# Nanobody recognition of a DUF5085 family protein

A tyrosine on a helix marks this site on a DUF5085 family protein from Ruminococcus. Aliphatic side chains surround it, with strands and an acidic loop nearby. The binder is a 125-residue nanobody.

Target: MQITEHQSIHIDNLISYNTNIRYSDILKLTHYISDNIKVLDLTQKDKIIFSEKNHLPDDTVNVNILIPVNEIIPKCEEFDYRPVFHLDNAVIIRHEGNWTEIHNTETVLHEFIENNNFKTVTSSYYIVVRNGNSNSEDCIIDICIGVEAQSHR

Starting binder: QVQLVESGGGVVQPGRSLRLSCAASGSLSSFKRVGWYRQAPGKQRELVASIIVELDITNYADSVKGRFTISRDNSKNTMYLQMNSLKPEDTAVYYCYASRTLFFIPSLSGEYAYWGQGTQVTVSS

All structures here are predicted, and every binding outcome is computed from them, not measured. Numbering is sequential along each chain rather than by antibody convention. Mutations are always in the binder, and the residues they contact are the target's.

Mutant 1. Val34Ile/Ile57Asp/Thr101Val/Phe104Tyr spans all three CDRs. Ile57 rests on Leu29, Thr101 on Val39, Phe104 grazes Glu78, and Val34 has no steady partner. With these mutations applied, binding is presumably enhanced, and all are kept. Asp57 forms a salt bridge and a backbone hydrogen bond with Arg22, though it lies near acidic Asp25, while Val101 adds Leu40. The binder's residues 55, 56 and 102 gain backbone hydrogen bonds, which may help offset contacts lost elsewhere.

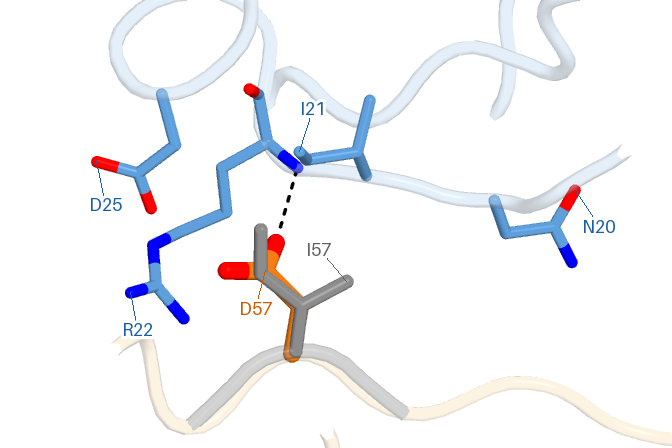
Ile57Asp near target Asn20, Ile21, Arg22 and Asp25, with the old binder overlaid on the new pose (old side chain gray, new orange, target blue). The close-ups each come from a single predicted structure, whose polar contacts are dashed; some don't hold up in repeat predictions, and the text doesn't count them.

Mutant 2. Asp56Ile/Phe103Tyr/Tyr104His alters CDR2 and CDR3. Asp56 bonds through its backbone to Arg22, Phe103 sits against Tyr17, Ile33 and Ile67, and Tyr104 skims the acidic loop. Given these mutations, the mutant is expected to fall far short of the running best. No reliable pose emerges. A hydroxyl at 103 may be costly among nonpolar neighbors.

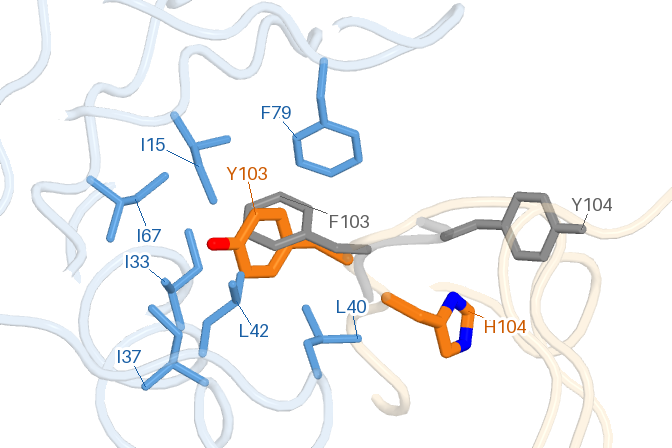
Phe103Tyr and Tyr104His with target Ile33, Ile37, Leu40, Ile67 and Phe79.

Mutant 3. In Thr58Val/Asn59Ser/Leu102Arg, the original Thr58 brushes Asn20, Asn59 meets Thr19, and Leu102 lies on Ile33 and Asn36. So, against the running best, this mutant is predicted to bind far more weakly. Its placement is uncertain, but a charge pressed against Ile33 is a plausible liability.

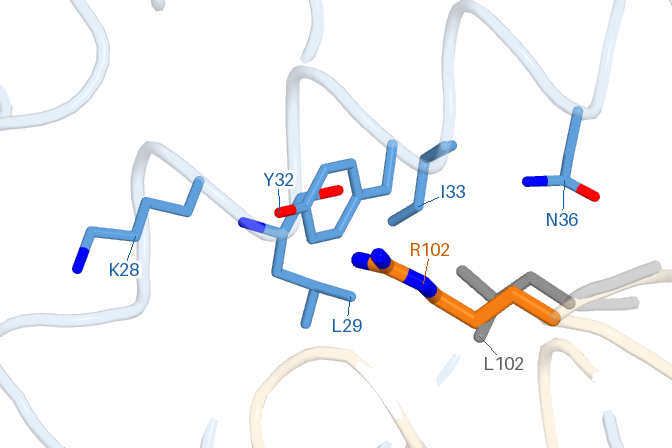
Leu102Arg overlaid on the earlier pose, by target Tyr32, Ile33 and Asn36.

Mutant 4. Asp57Asn/Gly110Asp replaces the aspartate between Arg22 and Asp25, along with a CDR3 glycine lacking steady contact. Predicted binding versus the running best: stronger, so both mutations stay. Asn57 retains Ile21 and bonds to the backbone of Asn20, while Asp110 finds no partner. Relieving repulsion from Asp25 may outweigh the lost salt bridge.

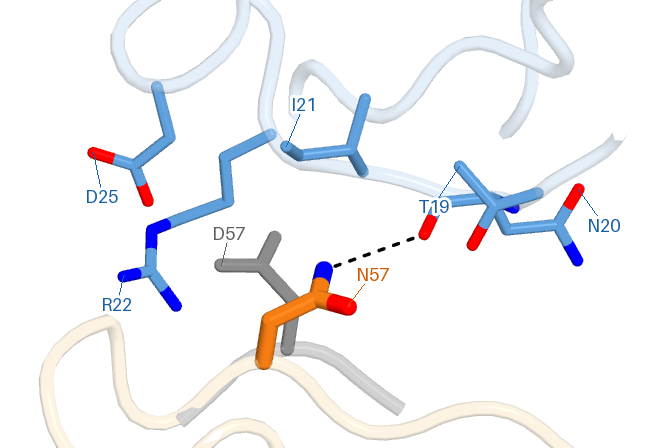
Asp57Asn beside target Asn20, Ile21, Arg22 and Asp25.

Mutant 5. Leu55Pro/Leu102Ile changes two leucines on the tyrosine's helix. Leu55 covers Asp25, Lys28, Leu29 and Tyr32 and makes a backbone hydrogen bond to Arg22; Leu102 covers Tyr32, Ile33 and Asn36. Per the model, the pair probably lowers affinity sharply. No dependable complex results. Proline has less reach and no backbone NH, so it may disrupt the CDR2 contacts.

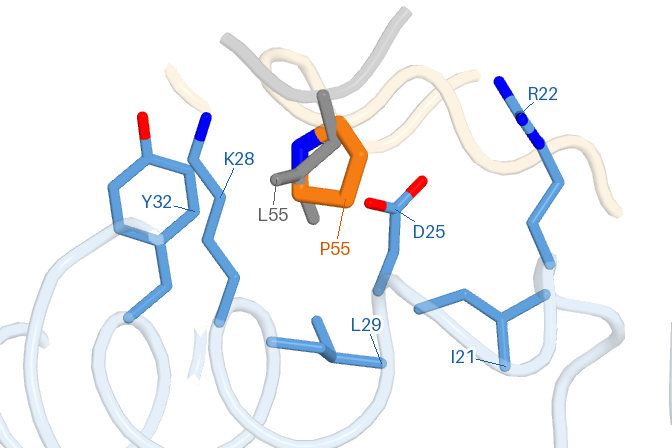
Leu55Pro with target Arg22, Asp25, Lys28, Leu29 and Tyr32.

Mutant 6. Asp56Ser/Leu102Tyr replaces Asp56, now barely reaching Arg22, and the same helix-bound Leu102. With both applied, binding is presumably reduced. Tyr102 keeps Tyr32 and the backbone bond to Asn36 but loses Ile33, and Ser56 has no steady contact. The flat ring may fit this surface less well than leucine.

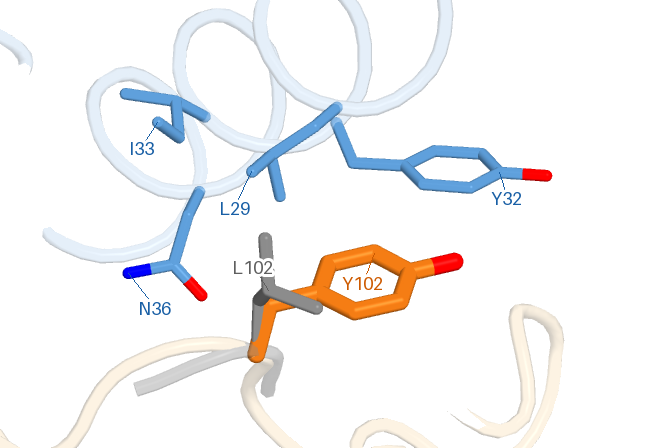
Leu102Tyr against target Leu29, Tyr32, Ile33 and Asn36.

Mutant 7. Glu54Leu/Asn59Tyr changes two polar CDR2 residues. Glu54 hydrogen-bonds to Tyr32, and Asn59 to Thr19 and the backbone of Asn20. Given this pair, the mutant is expected to trail the running best by far. Leu54 still touches Tyr32, but Tyr59 leaves the strand and only grazes Glu77. Losing the small amide's hydrogen bonds is a likely cost.

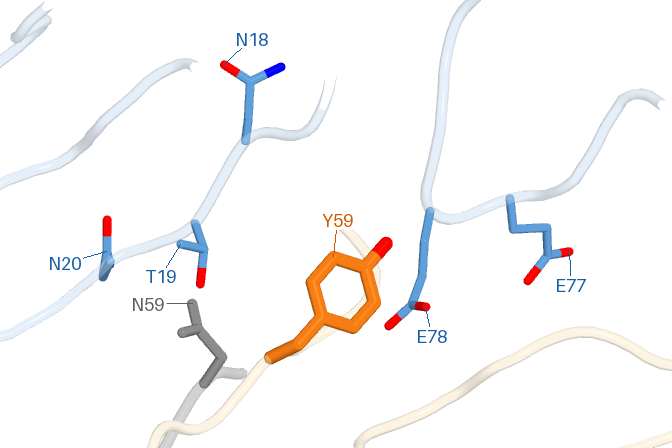
Asn59Tyr with target Thr19, Asn20, Glu77 and Glu78.

Mutant 8. Asp56Ser/Asn59Arg/Ser109Ala alters the strand-bound Asn59 and two residues that lightly touch Arg22 and Leu40, respectively. Set against the running best, the mutant is predicted to bind much more weakly. The model cannot place it confidently. Arginine may be too long to reproduce the asparagine's bonds.

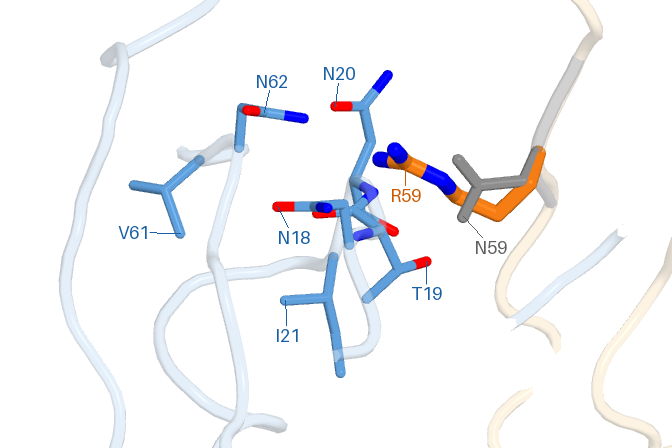
Asn59Arg overlaid on the earlier pose, near target Asn18, Thr19 and Asn20.

Mutant 9. Glu54Ile/Leu102Ile/Leu108Gly replaces the hydrogen-bond partner of Tyr32, the leucine on Ile33, and a CDR3 leucine resting on Leu42. Computed binding versus the running best: far weaker. Both isoleucines maintain packing, but the hydrogen bonds to Tyr32 and Asn36 disappear, and Gly108 makes no steady contact. Branching next to the backbone at 102 may disturb the bond to Asn36.

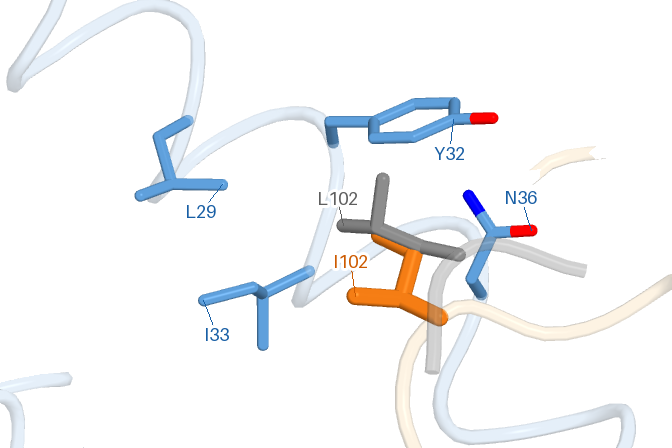
Leu102Ile beside target Tyr32, Ile33 and Asn36.

Mutant 10. In Arg33Glu/Asn57Val/Leu108Arg/Glu111Gly, the outgoing Arg33 pairs with Glu78, Asn57 contacts Asn20 and Ile21, Leu108 touches Leu42, and Glu111 has no steady partner. Per the model, the set probably boosts affinity, and it is carried forward. Arg108 lies along Leu40 and Leu42, bonds to the backbones of Leu40 and Asp41, and forms a salt bridge with Glu71. Val57 rests on Thr19 and Ile21. These gains plausibly outweigh placing Glu33 near the like-charged Glu78.

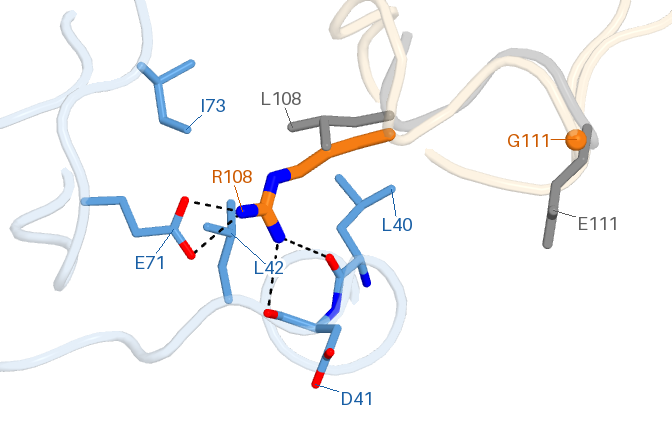
Leu108Arg and Glu111Gly with target Leu40, Asp41, Leu42 and Glu71.

Mutant 11. Glu54Met/Thr58Ile/Ala113Thr changes Glu54, which now only packs against Tyr32, Thr58, which skims Thr19, and Ala113, which lacks steady contact. With these applied, binding is presumably enhanced, giving a new running best. The three positions' contacts are unchanged and do not explain the gain. Flexible methionine may suit the aromatic ring, although leucine and isoleucine here accompanied predicted losses.

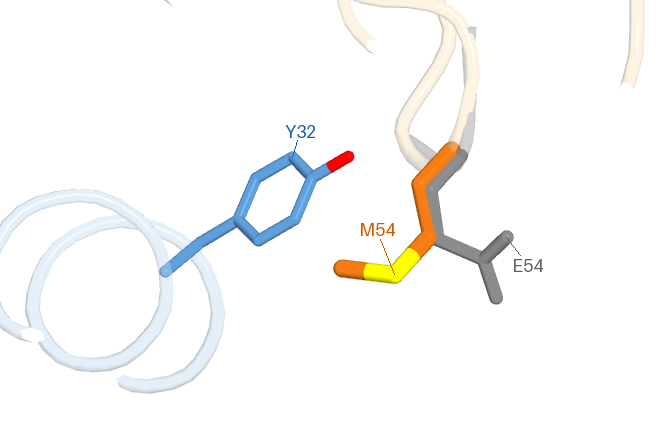
Glu54Met beside target Tyr32.

Mutant 12. In Ile52Val/Leu55Pro/Phe103Tyr, the original Ile52 touches Tyr32, Leu55 covers Asp25, Lys28 and Leu29, and Phe103 meets Tyr17, Ile33 and Phe79. Given these changes, the mutant is expected to fall well below the running best. No credible pose is found. The proline and tyrosine have each appeared in a steep predicted loss before, so either could be responsible.

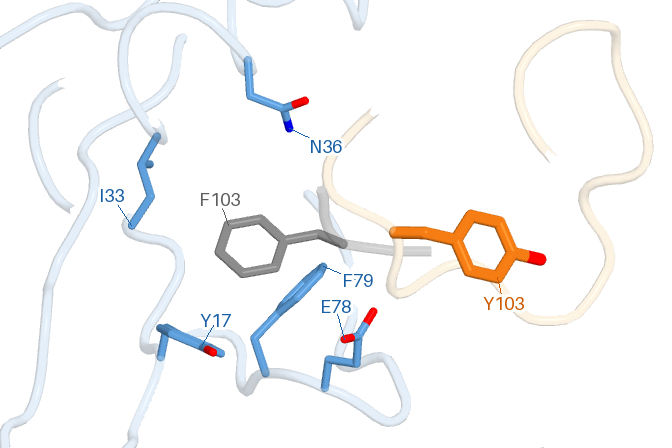
Phe103Tyr overlaid on the earlier pose, among target Tyr17, Ile33 and Phe79.

Mutant 13. Val57Ile/Tyr104Lys/Ile105Thr affects both strand and loop. Val57 touches Thr19 and Ile21, Tyr104 bonds through its backbone to Glu78, and Ile105 packs against Cys76 and Phe79. So, beside the running best, the mutant is modelled as binding far more weakly. The pose shifts: Ile57 loses Thr19, Lys104 forms a salt bridge with Glu78, and Thr105 moves onto Glu78 too. The new polar contacts apparently fail to repay the lost packing.

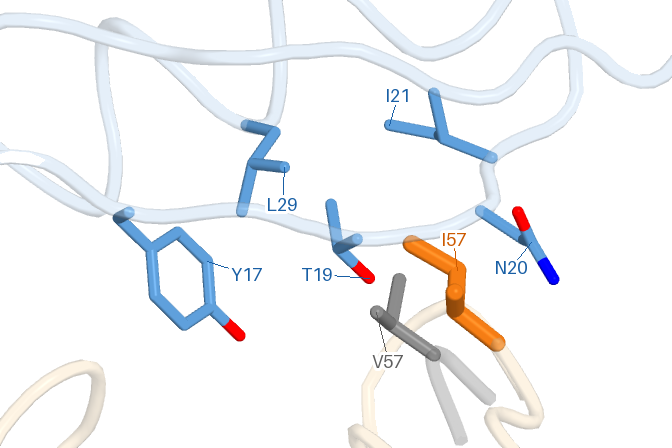
Val57Ile near target Tyr17, Thr19, Ile21 and Leu29.

Mutant 14. Ile52Trp/Leu55Trp/Val101Ile enlarges residues resting on Tyr32, the helix around Leu29, and Leu40, respectively. Expected binding versus the running best: much weaker. Trp52 reaches Tyr17 and Leu29, Trp55 adds Tyr32, and Ile101 adds Val39. However, the binder's Leu102 loses Ile33 and its Ile105 loses Cys76, suggesting that the bulk unseats CDR3.

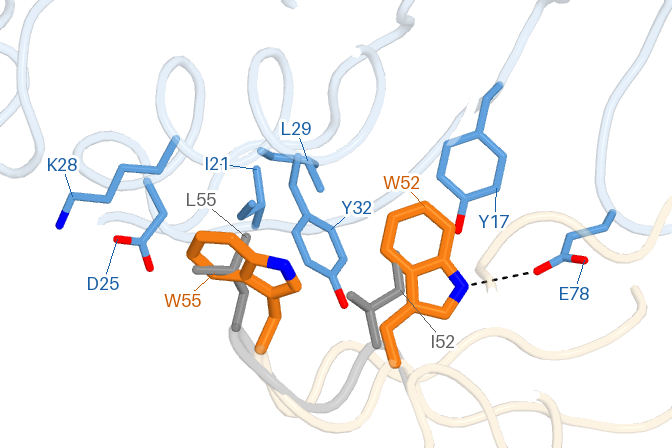
Leu55Trp and Ile52Trp with target Tyr17, Lys28, Leu29 and Tyr32.

Mutant 15. Leu102His/Phe103Tyr alters the adjacent CDR3 residues that share Ile33 and reach Asn36 and Phe79, respectively. Per the model, this probably lowers affinity greatly. The complex cannot be placed reliably. Both mutations bring polar atoms to a largely nonpolar patch, where shedding water is probably costly.

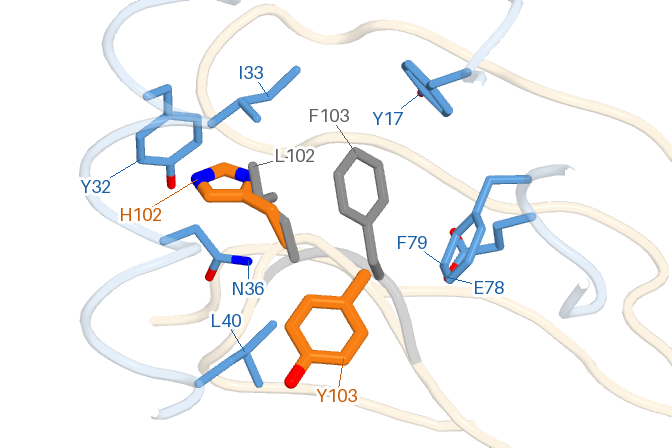
Leu102His and Phe103Tyr overlaid on the earlier pose, by target Tyr17, Tyr32, Ile33 and Phe79.

Mutant 16. In Leu55Gln/Ile58Lys/Arg108Leu/Tyr112His, the outgoing Leu55 lies on the helix, Ile58 grazes Thr19, Arg108 engages Leu40 through Leu42 and Glu71, and Tyr112 touches Val39. With these applied, binding is presumably much reduced. The binder docks differently, with Gln55 at Val39, Leu108 at the target's Asp58, and the other two lacking steady contact. Removing anchors on both sides of the site probably releases the pose.

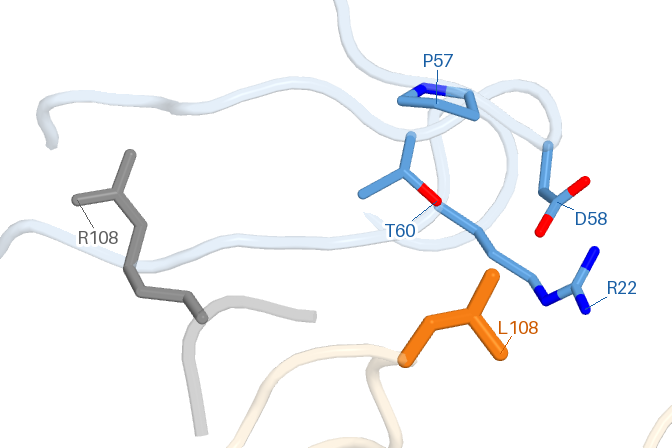
Arg108Leu with target Arg22, Pro57, Asp58 and Thr60, the old binder overlaid on the new pose.

The best design overall is mutant 11, which accumulates the mutations of mutants 1, 4, 10 and 11. Its interface is confidently modelled, and it is predicted to bind far better than the starting binder.

Final binder: QVQLVESGGGVVQPGRSLRLSCAASGSLSSFKEIGWYRQAPGKQRELVASIIVMLDVINYADSVKGRFTISRDNSKNTMYLQMNSLKPEDTAVYYCYASRVLFYIPSRSDGYTYWGQGTQVTVSS

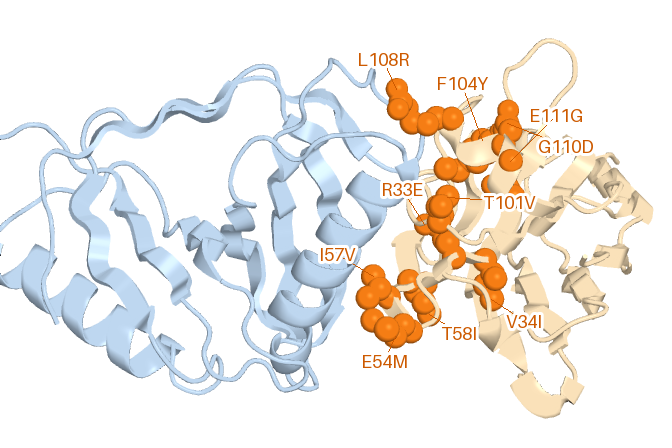
The final complex, target pale blue and binder pale orange, with side chains that differ from the start as orange spheres.

What does this target want? Since mutations always come in groups, each preference is an inference. The predictions favor a nonpolar core: leucine at binder position 102 against target Tyr32, Ile33 and Asn36, phenylalanine at 103 among Tyr17, Ile33 and Phe79, and leucine at 55 along the helix. Around it they favor the binder's Ile52 and Met54 on Tyr32, Val57 on Thr19 and Ile21, and Ile105 on Cys76 and Phe79.

At the edges, they favor a small amide at binder position 59, hydrogen-bonding to the target's strand, and arginine at 108, bridging Glu71 and the backbone of Leu40 and Asp41. They disfavor proline at 55, paired tryptophans at 52 and 55, a hydroxyl at 103, and every replacement tried at 59 or 102. Salt bridges to target Arg22 and Glu78 appear dispensable and should not be bought at the expense of packing.